User: The target is an RNA polymerase sigma-70 region 4 domain-containing protein from Bacteria candidate phyla, possibly just one domain of it.

Target sequence: MAKKWSEEDMGFLRNNFLYRSNGELAKHFGVTRKSIETKLRRMGLKRGDKLPRNRVETRKRLSAAQEQRLRKQAIKLLEAGLKSISIGKKKEAKWQLARVIREYPDIVDIASVAREYMQRLKTE

Starting antibody Fv: VH: QVQLVQSGGGVVQPGRSLKLSCLASGYTDSNDFENWVKQRPGRGLEWIGRIDDEEGETHYNQDFKDRFTISRDKSKNTLYLQMNSLRPEDTAVYYCARSSPLKAADWGQGTLVTVSS VL: DIQMTQSPSTLSASVGDRVTITCKASENVNVFVSWYQQKPGKAPKLLIYGAASLYTGVPSRFSGSGSGTDFTLTISSLQPDDFATYYCGQNSLDSITFGQGTKVEVK

Computed backbone of the complex, before any changes:
């Protein structure tokens, strides 16, 4: 039976398709790799040659121990940025989020969150 | 390390007021929020609200906003919860907790409040 | 208002079992989910934050996963010290929302 894609499923794809391979996404949803390719295409989600391949390859090279150490550091900086947002300090928030993106590119899910909040700050 | 020591609980009659205290000692991070959490006997955790450690901005769960007030005395490193017009369903253990945006790592020991006639 | 729904409410298990507890958010909360352990008469203790990051001093048999709306706490091999109630919690910039709890008890 074909997978029915919920709004939550599509949200997961939007947040993760740049940072997880189609094989990883397929495992997550219990579908084929081609199903993911088709779904991403229908949603208009494109990786491009400039960005997603290098990040996926870089992430695959981290050891589990290295990832945990870097993840803790990235989260601490992200928390500082989120706190700055909550108290109205936009300049500090932008600086802290930019540092997460630049200094922790291999902590893919945390860097993705930092980019999302940076974009929100630009539109506000 | 921060330690949170709570006081101010007890037995009170419905309609009365009570002020809970939470004393912080040790290291605190200026990025923290200071929170109050309610737990009725045999029930889950319910967030009441918080105050920002640096700027003092408060946020409340709407269920508590009209009767409960969070405040802080920086000179005493003490967080307060003012509870007014108490009802029997306010009978609970009340925790203070310090949190960052992603985690609440430091909790007080809890203060029992009993509201009964 | 974000709702966090835990399942199961109660779980009976034996020492050595693999235990899995799930938490579902009513909307996308990215990775902003934490897991807490609470024993009777004690304050909650943080186990996992940022969906998957193990808090300092927490045994490695605890792990977390998930992103978006679906989150899981796993205890790989249950120990006697792990019989307790577990809560997920969602943090946003202006609020915290807890799941209703999962009691893990002796089978």

How does this design sit on the target?

Model: All structures and binding outcomes here are computed, not measured. HC and LC mark the antibody's heavy and light chains, each numbered sequentially.

The Fv lies mainly along one target helix. In CDR-H3, HC Ser100, Leu102 and Lys103 surround target Glu79, while HC Pro101 also touches target Leu82 and Lys83. Acidic CDR-H2 residues pair with target Lys89. The LC spans from target Arg71 to Val113 and Tyr117 on another helix.

User: Suppose we introduce asparagine in place of HC Lys103. What happens to binding?

Model: Predicted binding decreases sharply. The CDR-H3 lysine forms a salt bridge with target Glu79, and the variant has no reliable pose. Asparagine is shorter and neutral, so the lost charge pairing is a likely cause.

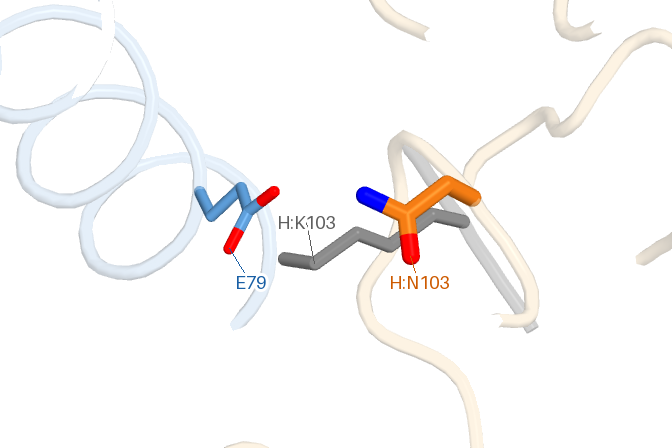
Asparagine in place of HC Lys103 beside target Glu79, with the old side chain gray, the new one orange and target residues blue. The close-ups each come from a single predicted structure, whose polar contacts are dashed; the text follows the consensus of the predictions, so the two can differ.

User: How would isoleucine in place of LC Ser53 change the interaction?

Model: It is predicted to weaken it. This CDR-L2 serine hydrogen-bonds to target Arg71, which an isoleucine side chain cannot do. The variant's placement is uncertain, so whether its branched shape also fits poorly remains open.

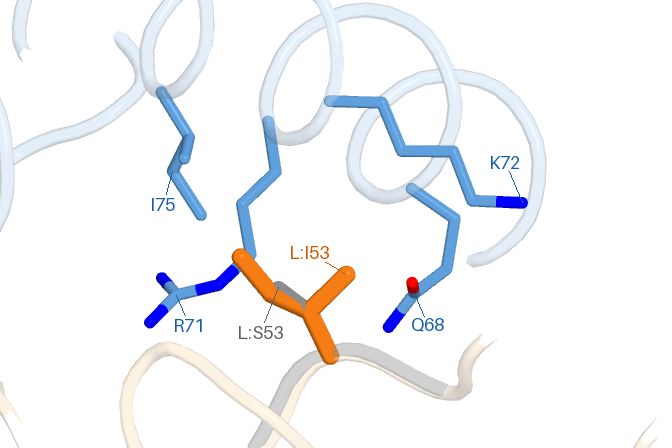
Isoleucine in place of LC Ser53, overlaid on the earlier pose, near target Gln68, Arg71, Lys72 and Ile75.

User: Is binding lower or higher with glutamate in place of HC Asp52 and aspartate in place of HC Ser100?

Model: Much lower, by prediction. HC Asp52 in CDR-H2 rests against target Ile87, and HC Ser100 hydrogen-bonds to target Glu79. No dependable pose emerges for the variant. An aspartate facing that glutamate could repel it, but the two substitutions cannot be judged separately.

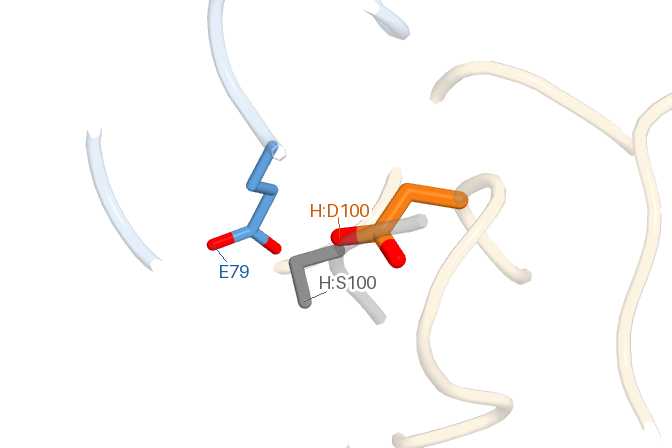
Aspartate in place of HC Ser100, beside target Glu79.

User: Would a variant with tryptophan in place of HC Leu102 beat the incumbent, still the starting design?

Model: Probably not; it is predicted to fall far short. The leucine lies against target Glu79 and hydrogen-bonds to it through the backbone. With tryptophan, the complex cannot be modelled confidently. A large, rigid ring system may crowd CDR-H3 away from the helix.

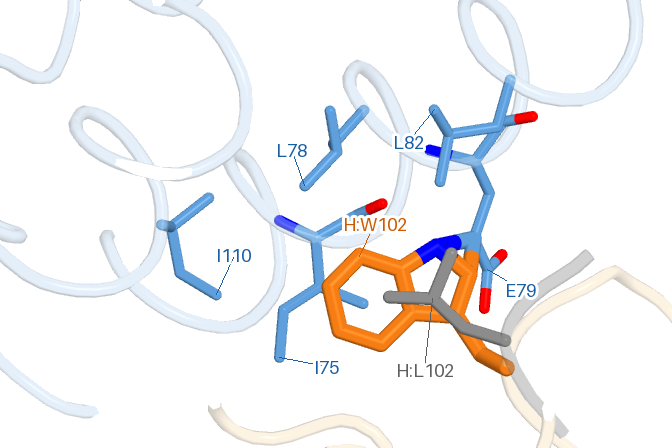
Tryptophan in place of HC Leu102, among target Ile75, Leu78, Glu79, Leu82 and Ile110.

User: What happens to binding with isoleucine in place of HC Pro101?

Model: Predicted binding increases, making this the incumbent. Proline touches target Glu79, Leu82 and Lys83; isoleucine keeps only the last two, and HC Asp52 leaves target Ile87. Those contacts do not explain the gain. Isoleucine may fit better against the leucine and the lysine's hydrocarbon stem, or free the loop's backbone.

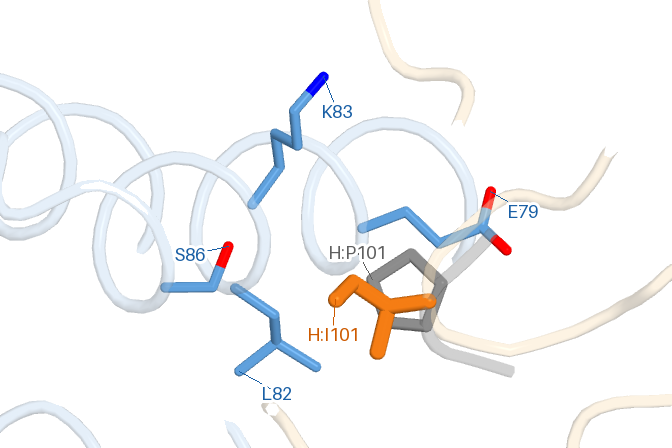
Isoleucine in place of HC Pro101, near target Glu79, Leu82, Lys83 and Ser86.

User: How would tryptophan in place of LC Phe32 change the interaction?

Model: It would be expected to weaken it greatly. This CDR-L1 phenylalanine nestles against target Leu82, Val113 and Tyr117, bridging two helices. The variant has no trustworthy pose, which suggests that this hydrophobic spot lacks room for the larger side chain.

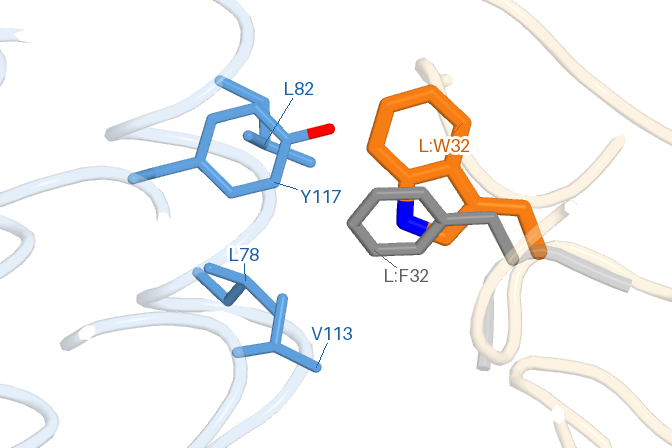
Tryptophan in place of LC Phe32, near target Leu78, Leu82, Val113 and Tyr117.

User: Is binding lower or higher with leucine in place of LC Ser53?

Model: Lower, as modelled. Leucine trades the hydrogen bond to target Arg71 for packing against Arg71, Lys72 and Ile75. A few contacts appear elsewhere, but LC Gly50 loses its backbone bond to target Arg71, LC Tyr49 leaves target Ile75, and LC Phe32 leaves target Tyr117. In this setting, the new packing apparently does not cover the losses.

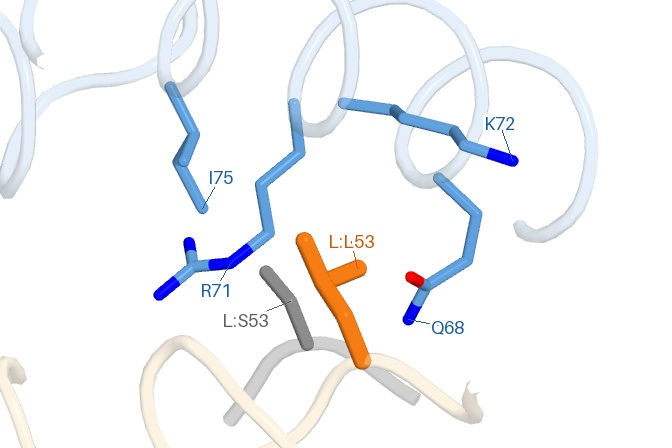
Leucine in place of LC Ser53, near target Gln68, Arg71, Lys72 and Ile75.

User: Would tyrosine in place of HC Ile101, with arginine in place of LC Ser53, beat the incumbent?

Model: Probably not; predicted binding is far weaker. The old residues contact target Leu82 and Lys83, and target Arg71, respectively, and the variant cannot be placed with confidence. Tyrosine may be too bulky, and arginine brings positive charge toward a basic patch. Either could be responsible.

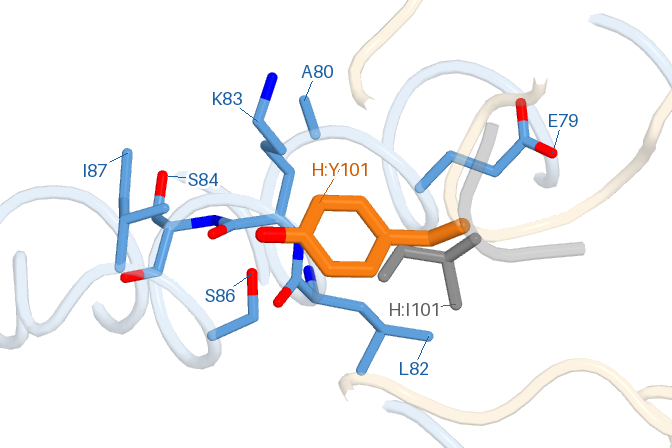
Tyrosine in place of HC Ile101, overlaid on the earlier pose, near target Glu79, Leu82, Lys83 and Ile87.

User: Suppose we introduce tryptophan in place of HC Asn31 and tyrosine in place of LC Asn28. What happens?

Model: Predicted binding decreases. In the incumbent, HC Asn31 in CDR-H1 only grazes target Lys83, and LC Asn28 in CDR-L1 has no consistent contact. The variant's pose is unresolved, so contacts cannot explain the drop.

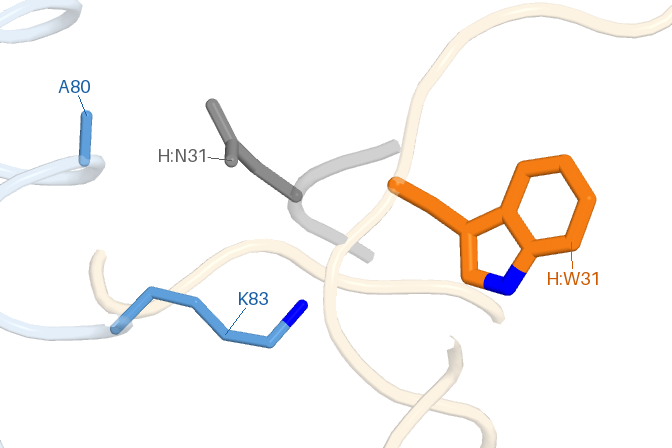
Tryptophan in place of HC Asn31, overlaid on the earlier pose, near target Ala80 and Lys83.

User: How would phenylalanine in place of LC Val31 change the interaction?

Model: It is predicted to strengthen it, and this variant becomes the incumbent. The CDR-L1 valine just brushes target Asp109, Ile110 and Val113, whereas phenylalanine sits firmly against Leu78, Ile110 and Val113. The ring seems to fill hydrophobic space that valine cannot reach. HC Asp52 also regains target Ile87, and HC Glu54 gains a salt bridge to target Lys83.

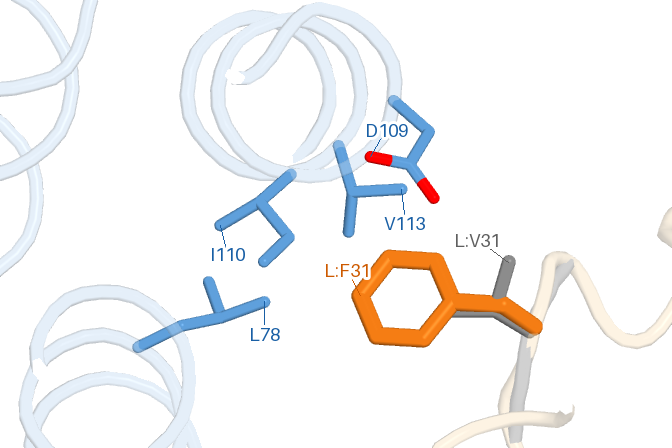
Phenylalanine in place of LC Val31, with the old binder overlaid on the new pose, near target Leu78, Asp109, Ile110 and Val113.

User: Is binding lower or higher with lysine in place of HC Glu54 and methionine in place of HC Leu102?

Model: Lower, in the prediction. The CDR-H2 glutamate, though close to target Glu24, pairs with target Lys83 and Lys89 and touches Ile87; lysine holds no stable contact. Methionine extends leucine's packing from target Glu79 to Ile75 and Leu78. The charge reversal looks the likelier cause, though it is not isolated.

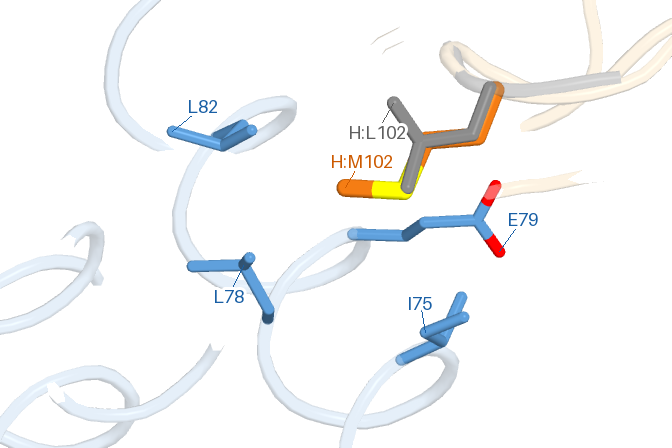
Methionine in place of HC Leu102, with the old binder overlaid on the new pose, near target Ile75, Leu78, Glu79 and Leu82.

User: Would a variant with tyrosine in place of HC Asp53, asparagine in place of HC Lys103 and phenylalanine in place of LC Leu93 beat the incumbent?

Model: Probably not; it is expected to trail far behind. Tyrosine loses the aspartate's faint contact with target Lys83, asparagine gives up the salt bridge to target Glu79, and HC Glu54 loses both its salt bridges. In CDR-L3, phenylalanine keeps target Leu82 and Ile85 and adds Tyr117. Removing HC Lys103 is costly alone, so it plausibly contributes here.

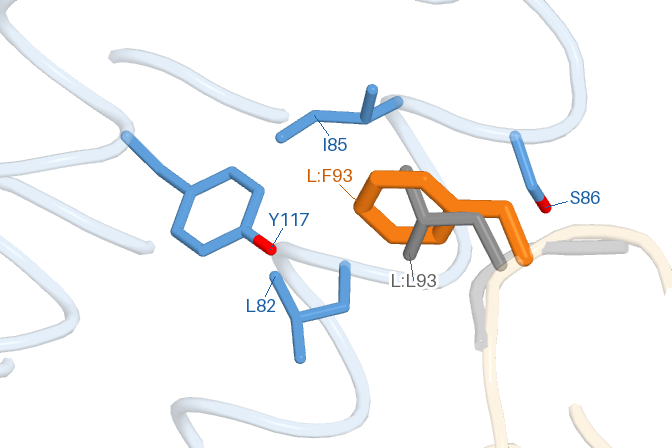
Phenylalanine in place of LC Leu93, with the old binder overlaid on the new pose, near target Leu82, Ile85, Ser86 and Tyr117.

User: What happens to binding with valine in place of HC Glu57 and arginine in place of LC Asn30?

Model: Predicted binding increases, and both carry forward. In CDR-H2, valine settles against target Ile87, which glutamate hardly reaches. In CDR-L1, arginine keeps asparagine's contact with target Val113 and adds a salt bridge to Glu116, despite nearby target Arg120. Each suits its partner chemically, but their shares of the gain are unknown.

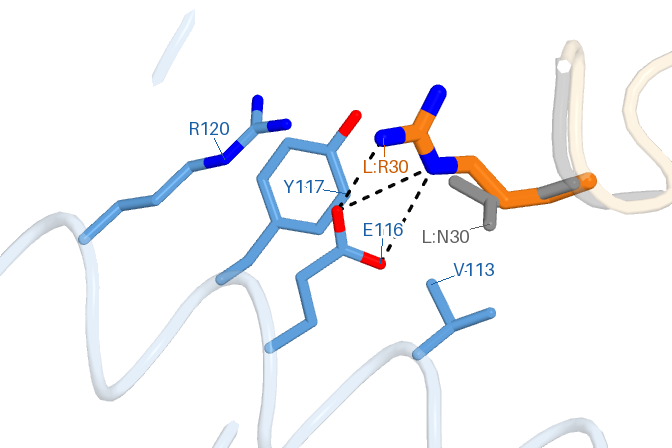
Arginine in place of LC Asn30, near target Val113, Glu116, Tyr117 and Arg120.

User: How would methionine in place of HC Leu102, isoleucine in place of LC Val29 and leucine in place of LC Ser53 change the interaction?

Model: They are predicted to strengthen it, and all three join the incumbent. Methionine keeps the contacts with target Glu79 and adds Ile75. LC position 29, in CDR-L1, makes no lasting contact either way. LC Ser53 by now only skims target Ile75, whereas leucine lies against Gln68, Arg71, Lys72 and Ile75. LC Ala52 gains a backbone bond to target Gln68, though LC Phe32 leaves target Val113 and Tyr117.

Leucine may fare differently now because the serine has no hydrogen bond left to lose, but the companion substitutions could also account for the gain.

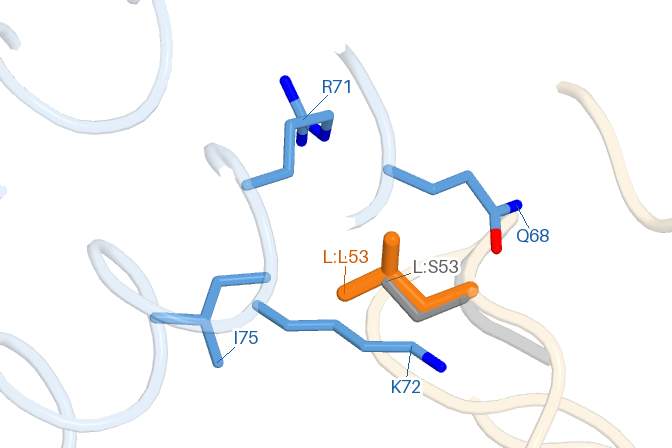
Leucine in place of LC Ser53, with the old binder overlaid on the new pose, near target Gln68, Arg71, Lys72 and Ile75.

User: Is binding lower or higher with phenylalanine in place of HC Asp29?

Model: Neither; predicted binding is essentially the same, so the incumbent stays. This CDR-H1 aspartate now has only a marginal contact with target Lys76, and phenylalanine an equally faint one with target Asn16. HC Asn31 gains a hydrogen bond to target Arg20, with no evident benefit.

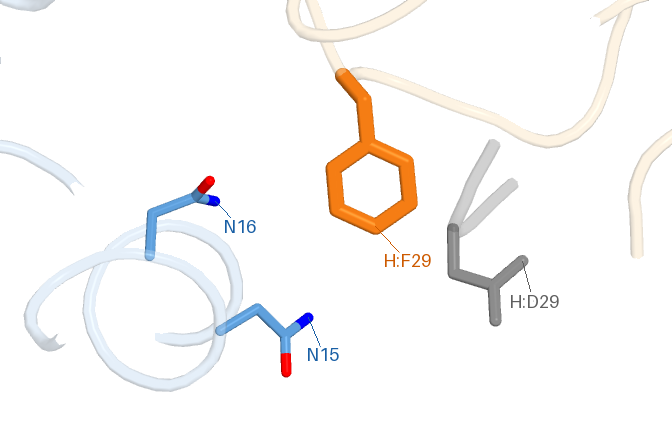
Phenylalanine in place of HC Asp29, with the old binder overlaid on the new pose, near target Asn15 and Asn16.

User: Would leucine in place of HC Phe33, arginine in place of LC Leu53 and tyrosine in place of LC Leu93 beat the incumbent?

Model: Probably not; the variant is modelled as far weaker. The CDR-H1 leucine still touches target Lys83. Arginine hydrogen-bonds to target Gln68 but loses Lys72 and sits near the like charge of Arg71, while LC Ala52 loses its backbone bond. Tyrosine swaps target Leu82 for Ser86. Repulsion and poorer hydrophobic packing are both plausible, with neither isolated.

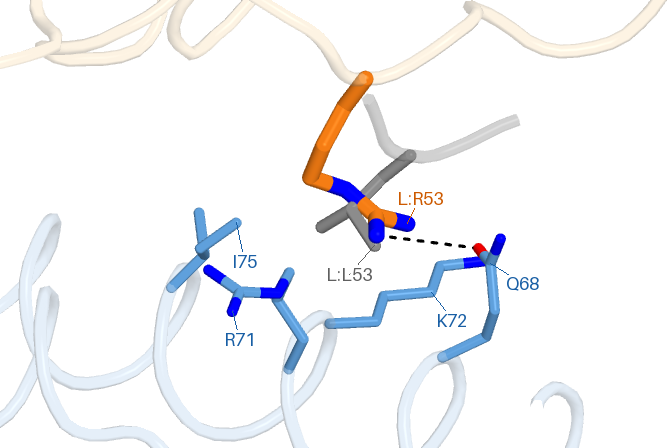
Arginine in place of LC Leu53, near target Gln68, Arg71, Lys72 and Ile75.

User: Which design is best overall?

Model: The incumbent, predicted to bind far better than the start, with a confidently modelled interface. It carries HC Val57, Ile101 and Met102, and LC Ile29, Arg30, Phe31 and Leu53.

Final sequences: VH: QVQLVQSGGGVVQPGRSLKLSCLASGYTDSNDFENWVKQRPGRGLEWIGRIDDEEGVTHYNQDFKDRFTISRDKSKNTLYLQMNSLRPEDTAVYYCARSSIMKAADWGQGTLVTVSS VL: DIQMTQSPSTLSASVGDRVTITCKASENIRFFVSWYQQKPGKAPKLLIYGAALLYTGVPSRFSGSGSGTDFTLTISSLQPDDFATYYCGQNSLDSITFGQGTKVEVK

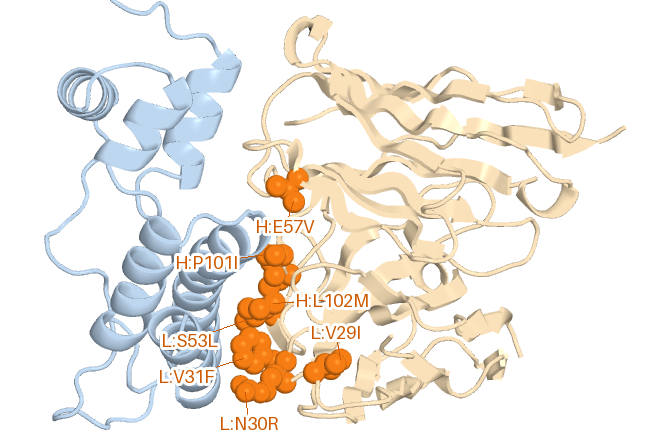
The whole final complex, with the target pale blue, the binder pale orange and side chains that differ from the start as orange spheres.

User: What does this target want from a binder?

Model: The predictions favor matched charges around a hydrophobic center. Target Glu79 is best met by HC Lys103 and the hydrogen-bonding HC Ser100, and target Lys83 and Lys89 by acidic CDR-H2 residues, notably HC Glu54. Between the helices, they favor phenylalanine at LC 31 and 32, with aliphatic side chains at HC 101, HC 102 and LC 93 along target Ile75, Leu82 and Ile85.

HC Val57 on target Ile87, LC Arg30 by target Glu116, and HC Met102 and LC Leu53 on target Ile75 are supported only in combination, and that leucine is unfavorable alone in an earlier design.

The predictions disfavor removing HC Lys103 and putting tryptophan at HC 102 or LC 32. Less directly, they argue against placing like charges opposite target Arg71, Glu79 or Lys89.